# A minibinder for the methyltransferase RsmD

The surface this binder covers is a helix, an exposed strand edge and their neighbouring loops, where hydrophobic side chains lie among charged ones. It belongs to RsmD, the 16S rRNA (guanine(966)-N(2))-methyltransferase from Desulfobacteraceae. The structures and binding effects here are model predictions, and experiments might show otherwise.

The target: MRIIAGSLKRRSIKAPSGTDTRPTSDRLRESLFSILGSDRVQGARVLDLFAGTGALGMEALSRGALSAVFVEQHPQALKVLYYNIENLGLEDRSRIIKWNIRKDLRCLRNEAPFDLIFMDPPYGRGLTAITLEHLKKSGLLTSASCIICEHTAEDPLPPEKEGFIREDLRVYGKTLLARLSFLSDKEESH

The 63-residue starting binder: MKRYKIEMTPKQFEEIKKELGDIKYVEVTDPEGELIVFISVNEKQAKKVRKKLSKKGLKLLEE

Here is the predicted structure of the unmutated complex.
């Protein structure tokens, strides 16, 4: 796969052998960044959850994001992520955290809030709602934060009363590509 | 050029960071384990780095 636009356009991104079936193809990444627009990417502090190859975070960096934190747990994905960061010369703007996101996001407790969050969890694992709940509890979001969530109908977004508002939705076969904002309202009972 | 990793504590990394000189590195934080630092260097650089690491009880592991 390749970087689509920005300072690194047409540069190659290595994928693991046996290529994942995730909807991170060049076409889908182009749609992701079309939904965002340049204003949300320029200067952004990026969080790439379930980073895989890092294609989403690296595309953002190529398009002018300030920095990216990549969260991934699988050893082969971590090796590929390092390879891609090195190959693209992104060492000074990138950090990798090895973590099981299903547990929590305590690995990020000392981070400043993020402007742009990508999450592309494995399908069929119920991880969409779990991850959004972890983000809500983490202090990593502001009202200015933008979340791009790839999911399917079998792994739905939580109800909007939990603070995540769907601002845009694009559909590509079974893949739902949602842009979310966060309303940081206090709960009455807590 | 070959890829290597170094497993160490954050404190150990602060001790060797300046000894890496111009060698670029990628840091992988593991809150439940050791810090992993990846570098890509030629054989001559690898010998120098391995010598510096051995003085501190650290190993340069091939990727």
């Amino acid at each position: 796969m390749r970087i689509i636009a920005g300072s690194l356009k047409r540069r190659s991104i290595k994928a693991p052998s046996g290529t994942d079936t995730r909807p991170t193809s060049d076409r889908l990444r182009e749609s992701l960044f079309s939904i965002l627009g340049s204003d949300r990417v320029q200067g952004a502090r990026v969080l790439d959850l379930f980073a895989g190859t890092g294609a989403l975070g690296m595309e953002a960096l190529s398009r002018g994001a300030l920095s990216a934190v990549f969260v991934e747990q699988h050893p082969q994905a971590l090796k590929v992520l390092y390879y891609n960061i090195e190959n693209l010369g992104l060492e000074d703007r990138s950090r990798i955290i090895k973590w099981n996101i299903r547990k929590d996001l305590r690995c990020l407790r000392n981070e400043a809030p993020f402007d742009l969050i990508f999450m592309d969890p494995p399908y069929g694992r119920g991880l969409t709602a779990i991850t959004l709940e972890h983000l809500k509890k983490s202090g990593l979001l502001t009202s200015a934060s933008c979340i791009i969530c790839e999911h399917t109908a079998e792994d739905p977004l939580p109800p909007e009363k939990e603070g995540f508002i769907r601002e845009d939705l694009r559909v590509y076969g079974k893949t739902l590509l949602a842009r979310l904002s966060f309303l940081s309202d206090k709960e009455e009972s807590h | 050029m070959k890829r290597y990793k170094i497993e160490m504590t954050p404190k150990q990394f602060e001790e060797i960071k300046k000894e890496l000189g111009d060698i670029k590195y990628v840091e992988v934080t593991d809150p439940e384990g050791e810090l992993i630092v990846f570098i890509s260097v030629n054989e001559k650089q690898a010998k120098k780095v391995r010598k510096k690491l051995s003085k501190k009880g650290l190993k340069l592991l091939e990727e």

Each trial mutates the binder and is compared with the reference, the best design so far.

## The second strand and its surroundings

The first trial puts isoleucine in place of Val28, which rests on the target's Ile96. The binder is predicted to bind more tightly and becomes the reference. Ile28 keeps that contact and also reaches the target's Leu78, so its extra carbon probably fills hydrophobic space between helix and strand.

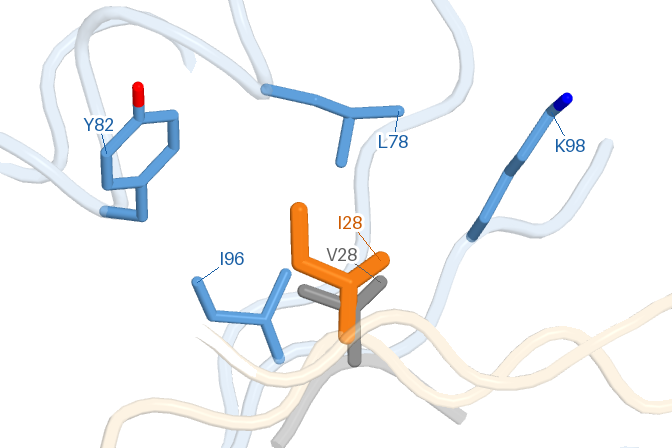
Isoleucine (orange) in place of Val28 (gray), with target residues Leu78, Tyr82, Ile96 and Lys98 in blue. The close-ups each come from a single predicted structure, whose polar contacts are dashed; only those that persist from model to model count as bonds in the text.

Next come arginine in place of Lys24, which touches the target's Glu91 and pairs with Asp92, and phenylalanine in place of Glu63, which hydrogen-bonds to the target's Tyr82. The modelled association weakens sharply. Arg24 forms salt bridges with both acids, while Phe63 trades the hydrogen bond for packing on the target's Lys79 and Tyr82. These contacts do not explain the loss.

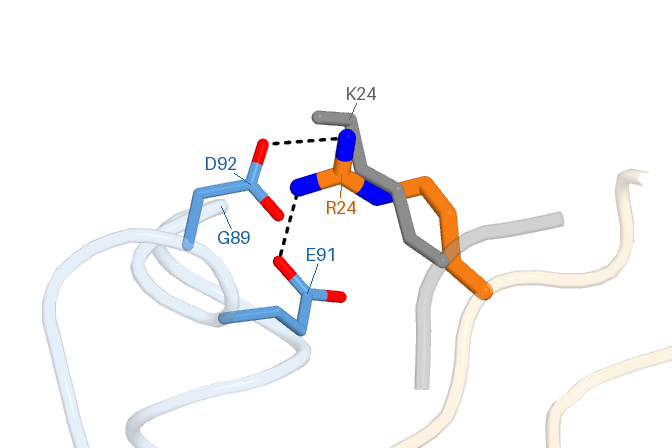
Arginine in place of Lys24, near the target's Gly89, Glu91 and Asp92.

Now we have isoleucine in place of Val26, which sits against the target's Tyr82, Ile85 and Glu86. Computationally, this binder compares unfavorably with the reference. Ile26 adds contacts with the target's Glu91 and Ile96, but the larger side chain may crowd an already snug site.

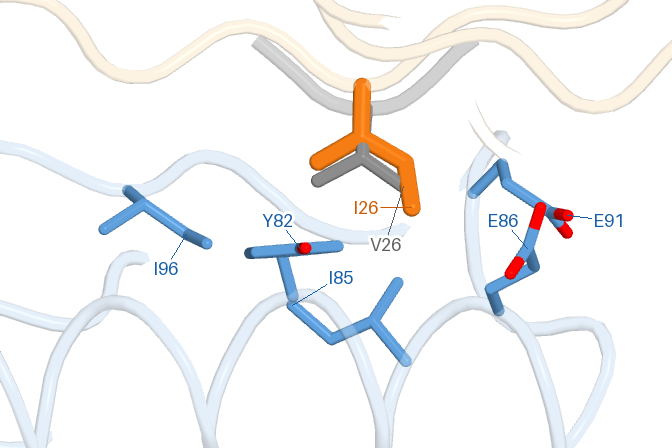
Isoleucine in place of Val26, among the target's Tyr82, Ile85, Glu86, Glu91 and Ile96.

Methionine in place of Lys24 changes the loop residue facing the target's Glu91 and Asp92. It is expected to weaken binding greatly. Met24 still touches Glu91 but cannot form the salt bridge to Asp92, suggesting that this acidic loop needs a positive partner.

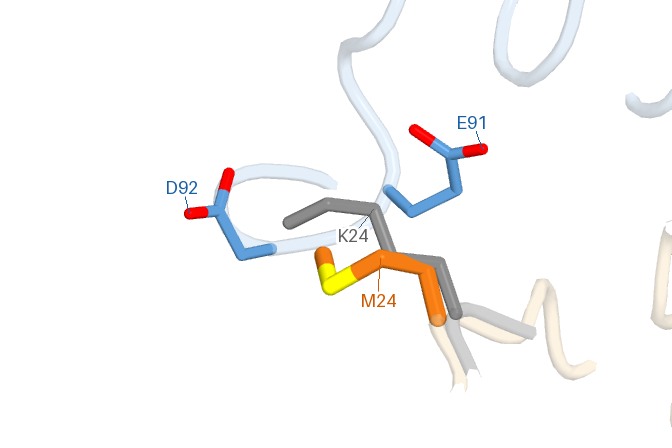
Methionine in place of Lys24, beside the target's Glu91 and Asp92.

## The binder's tail and loops

With alanine in place of Glu63, the terminal residue that hydrogen-bonds to the target's Tyr82, the binder is predicted to bind about as tightly as the reference. Ala63 only grazes the ring, so the hydrogen bond seems to contribute little. The reference keeps glutamate.

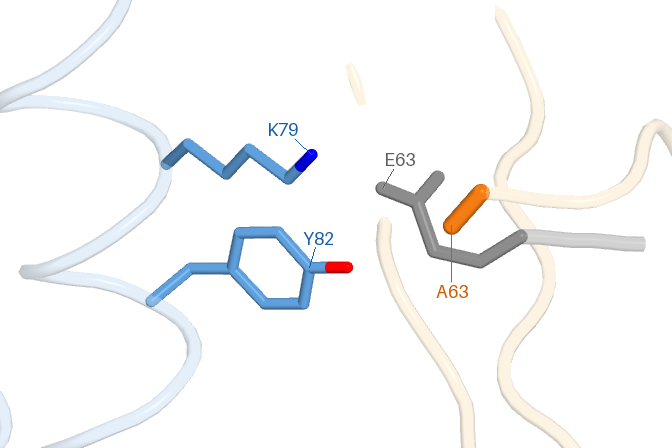
Alanine in place of Glu63, near the target's Lys79 and Tyr82.

Arginine in place of Lys24, the partner of the target's Asp92, returns alongside arginine in place of Glu32, which touches the target's Trp99 and pairs with Lys103. The modelled association is essentially unaltered, and the reference stands. Arg24 engages the target's Glu91, Asp92 and Gly89 backbone, while Arg32 makes no lasting contact. Either both are tolerated, casting suspicion on Phe63 in the second trial, or their effects cancel.

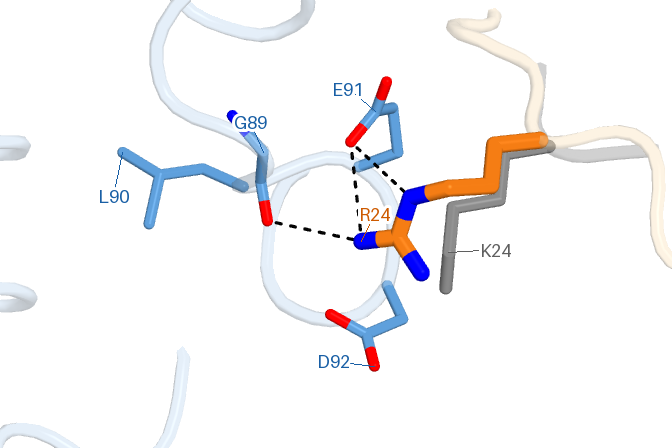
Arginine in place of Lys24, beside the target's loop from Gly89 to Asp92.

The next trial combines tryptophan in place of Pro31, nestled against the target's Ile97, Trp99 and Cys107, with valine in place of Glu63, the partner of the target's Tyr82. In the computation, this binder falls far behind. Val63 leaves the target, Trp31 retains only Trp99, and the binder's Glu32 loses its contacts. Since alanine is tolerated at 63, a loop distorted by tryptophan is the likelier cause, though neither mutation is tested alone.

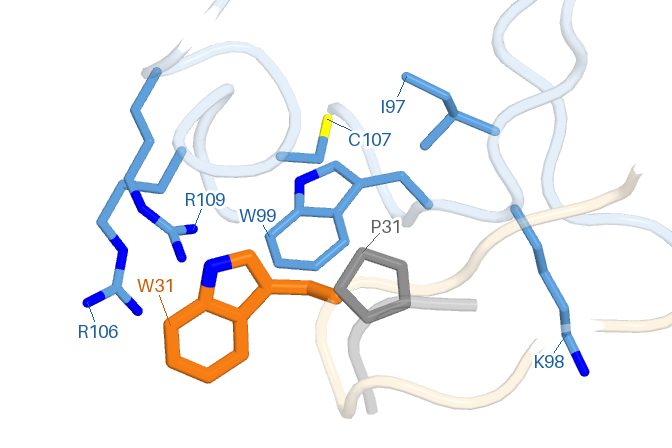
Tryptophan in place of Pro31, with target residues including Ile97, Trp99 and Cys107.

Serine in place of Tyr25, a loop residue that only brushes the target's Glu91, is expected to weaken binding severely. No reliable bound arrangement emerges. So faint a contact cannot explain this, but the ring may support the binder's own fold.

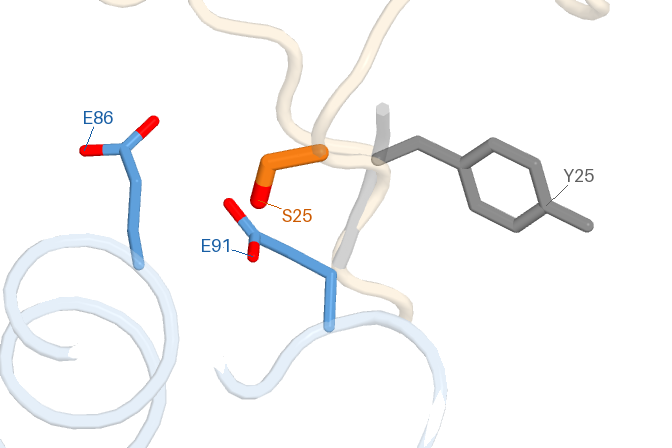
Serine in place of Tyr25, laid onto the reference's pose near the target's Glu86 and Glu91.

## Along the strand edge

Here we have alanine in place of Glu27, which skims the target's Ile96, and glutamate in place of Thr29, whose backbone hydrogen-bonds to the target's Ile96 and Lys98. This binder is predicted to bind more tightly and becomes the reference. Ala27 remains peripheral. Glu29 keeps the backbone bonds, touches the target's Ile97 and forms a salt bridge with Arg95, a plausible source of the gain, although the binder's Asp30 loses its own bridge to Lys98.

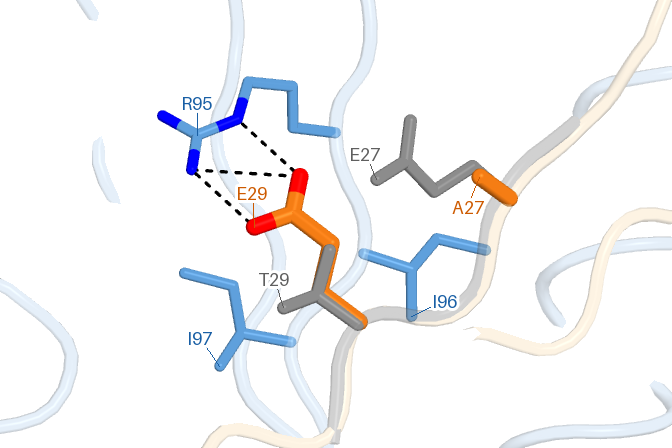
Glutamate in place of Thr29 and alanine in place of Glu27, along the target's Arg95, Ile96 and Ile97.

Glutamate in place of Asp30, now barely in reach of the target's Lys98, leaves the modelled association about the same. The longer acid gets no better hold on that lysine, and the binder's adjoining loop sheds some packing. The mutation is not carried forward.

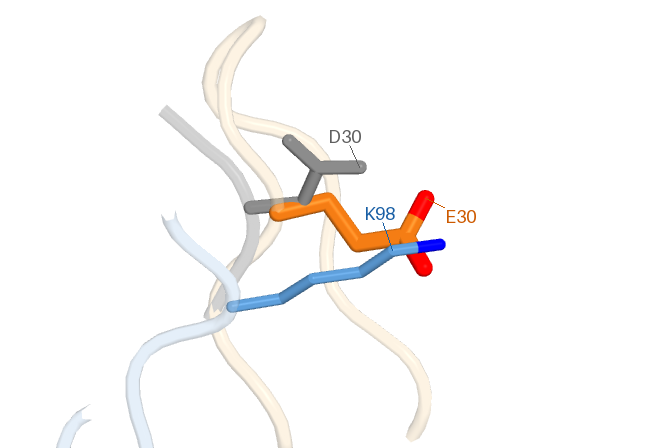
Glutamate in place of Asp30, beside the target's Lys98.

## Across the target's helix

This trial pairs tyrosine in place of Lys24, which faces the target's Glu91 and Asp92, with tryptophan in place of Phe38, which lies on the target's Tyr82. Computationally, the binder fares much worse, with no dependable placement on the target. Losing the charge at 24 would fit the methionine result, though tryptophan's bulk could also contribute.

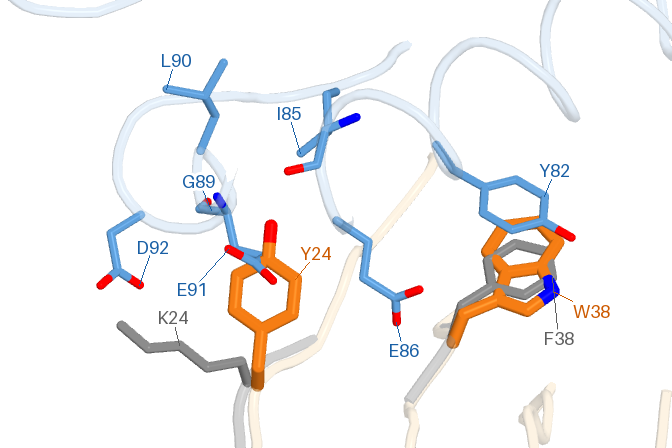
Tyrosine in place of Lys24 and tryptophan in place of Phe38, laid onto the reference's pose near the target's Tyr82, Glu91 and Asp92.

On the binder's third strand come valine in place of Leu35, which has no stable target contact, and lysine in place of Ser40, which hydrogen-bonds to the target's Glu86. The pair is expected to improve binding and gives a new reference. Val35 stays clear of the target. Lys40 lies against Glu86, as does the binder's Arg3, which gains a hydrogen bond to the target's Asn87. Added positive charge near Glu86 may help, but the mutations' shares cannot be separated.

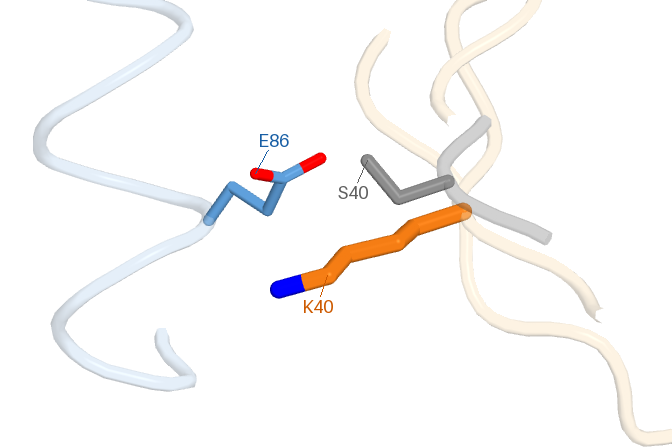
Lysine in place of Ser40, beside the target's Glu86.

## The pairing strand and its neighbours

With methionine in place of Glu29, the partner of the target's Arg95, the binder is predicted to bind less tightly. Met29 preserves the backbone bonds and packs on the target's Ile97, but loses the salt bridge. This single mutation supports the idea that the charge matters.

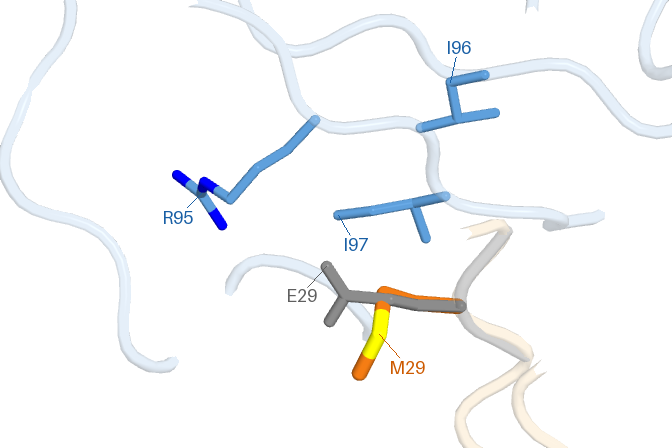
Methionine in place of Glu29, with the target's Arg95, Ile96 and Ile97.

Tyrosine in place of Phe38 and glutamine in place of Glu63 change residues that both touch the target's Tyr82. The modelled association hardly shifts, and neither is adopted. Tyr38 keeps the ring packing while Gln63 drifts free, again suggesting that the terminal contact is dispensable.

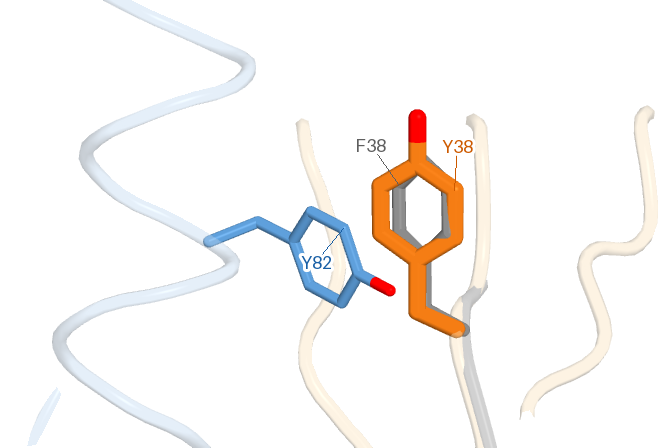
Tyrosine in place of Phe38, against the target's Tyr82.

Another trial puts serine in place of Glu29, paired with the target's Arg95, and leucine in place of Asp30, which rests on the target's Lys98. The computed binding is far poorer. The backbone bonds survive and Leu30 still touches Lys98, but the Arg95 salt bridge disappears. Removing both acids beside these basic residues probably accounts for the drop.

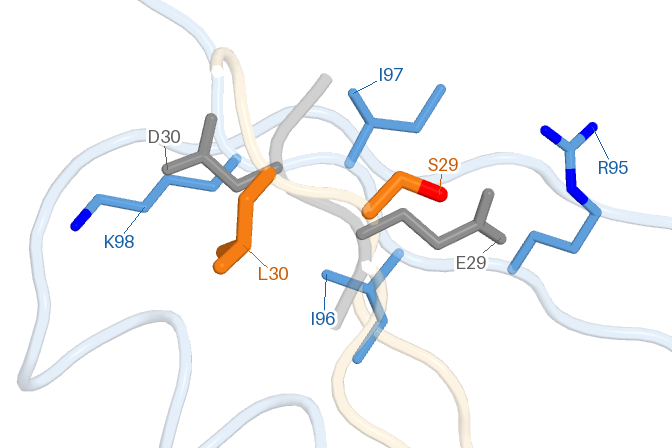
Serine in place of Glu29 and leucine in place of Asp30, along the target's Arg95 to Lys98.

## What this surface wants

The best design overall carries the mutations Ala27, Ile28, Glu29, Val35 and Lys40. It is predicted to bind far better than the starting binder, with a confidently modelled interface.

Its sequence: MKRYKIEMTPKQFEEIKKELGDIKYVAIEDPEGEVIVFIKVNEKQAKKVRKKLSKKGLKLLEE

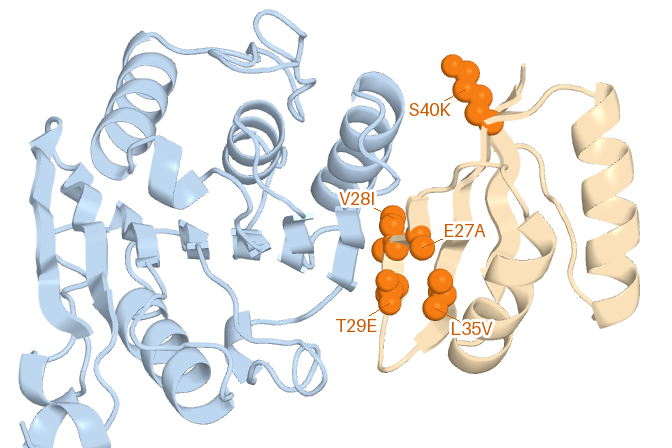
The final complex, with the target pale blue, the binder pale orange and side chains that differ from the start as orange spheres.

The predictions favor a binder strand that pairs with the target's Ile96 and Lys98 backbone and carries closely fitted hydrophobic residues: valine at 26 against the helix, and isoleucine at 28 between the target's Leu78 and Ile96. They also favor complementary charges, with a positive residue at binder position 24 for the target's Asp92 and glutamate at 29 for its Arg95. With less certainty, they support Arg3 and Lys40 near the target's Glu86, Pro31 against its Trp99, and phenylalanine or tyrosine at 38 on its Tyr82.

The changes to avoid are neutral residues at binder positions 24 and 29, extra bulk at 26, and serine in place of Tyr25. Tryptophan at 31 or 38 and phenylalanine at 63 are also suspect, though each is seen only alongside another mutation.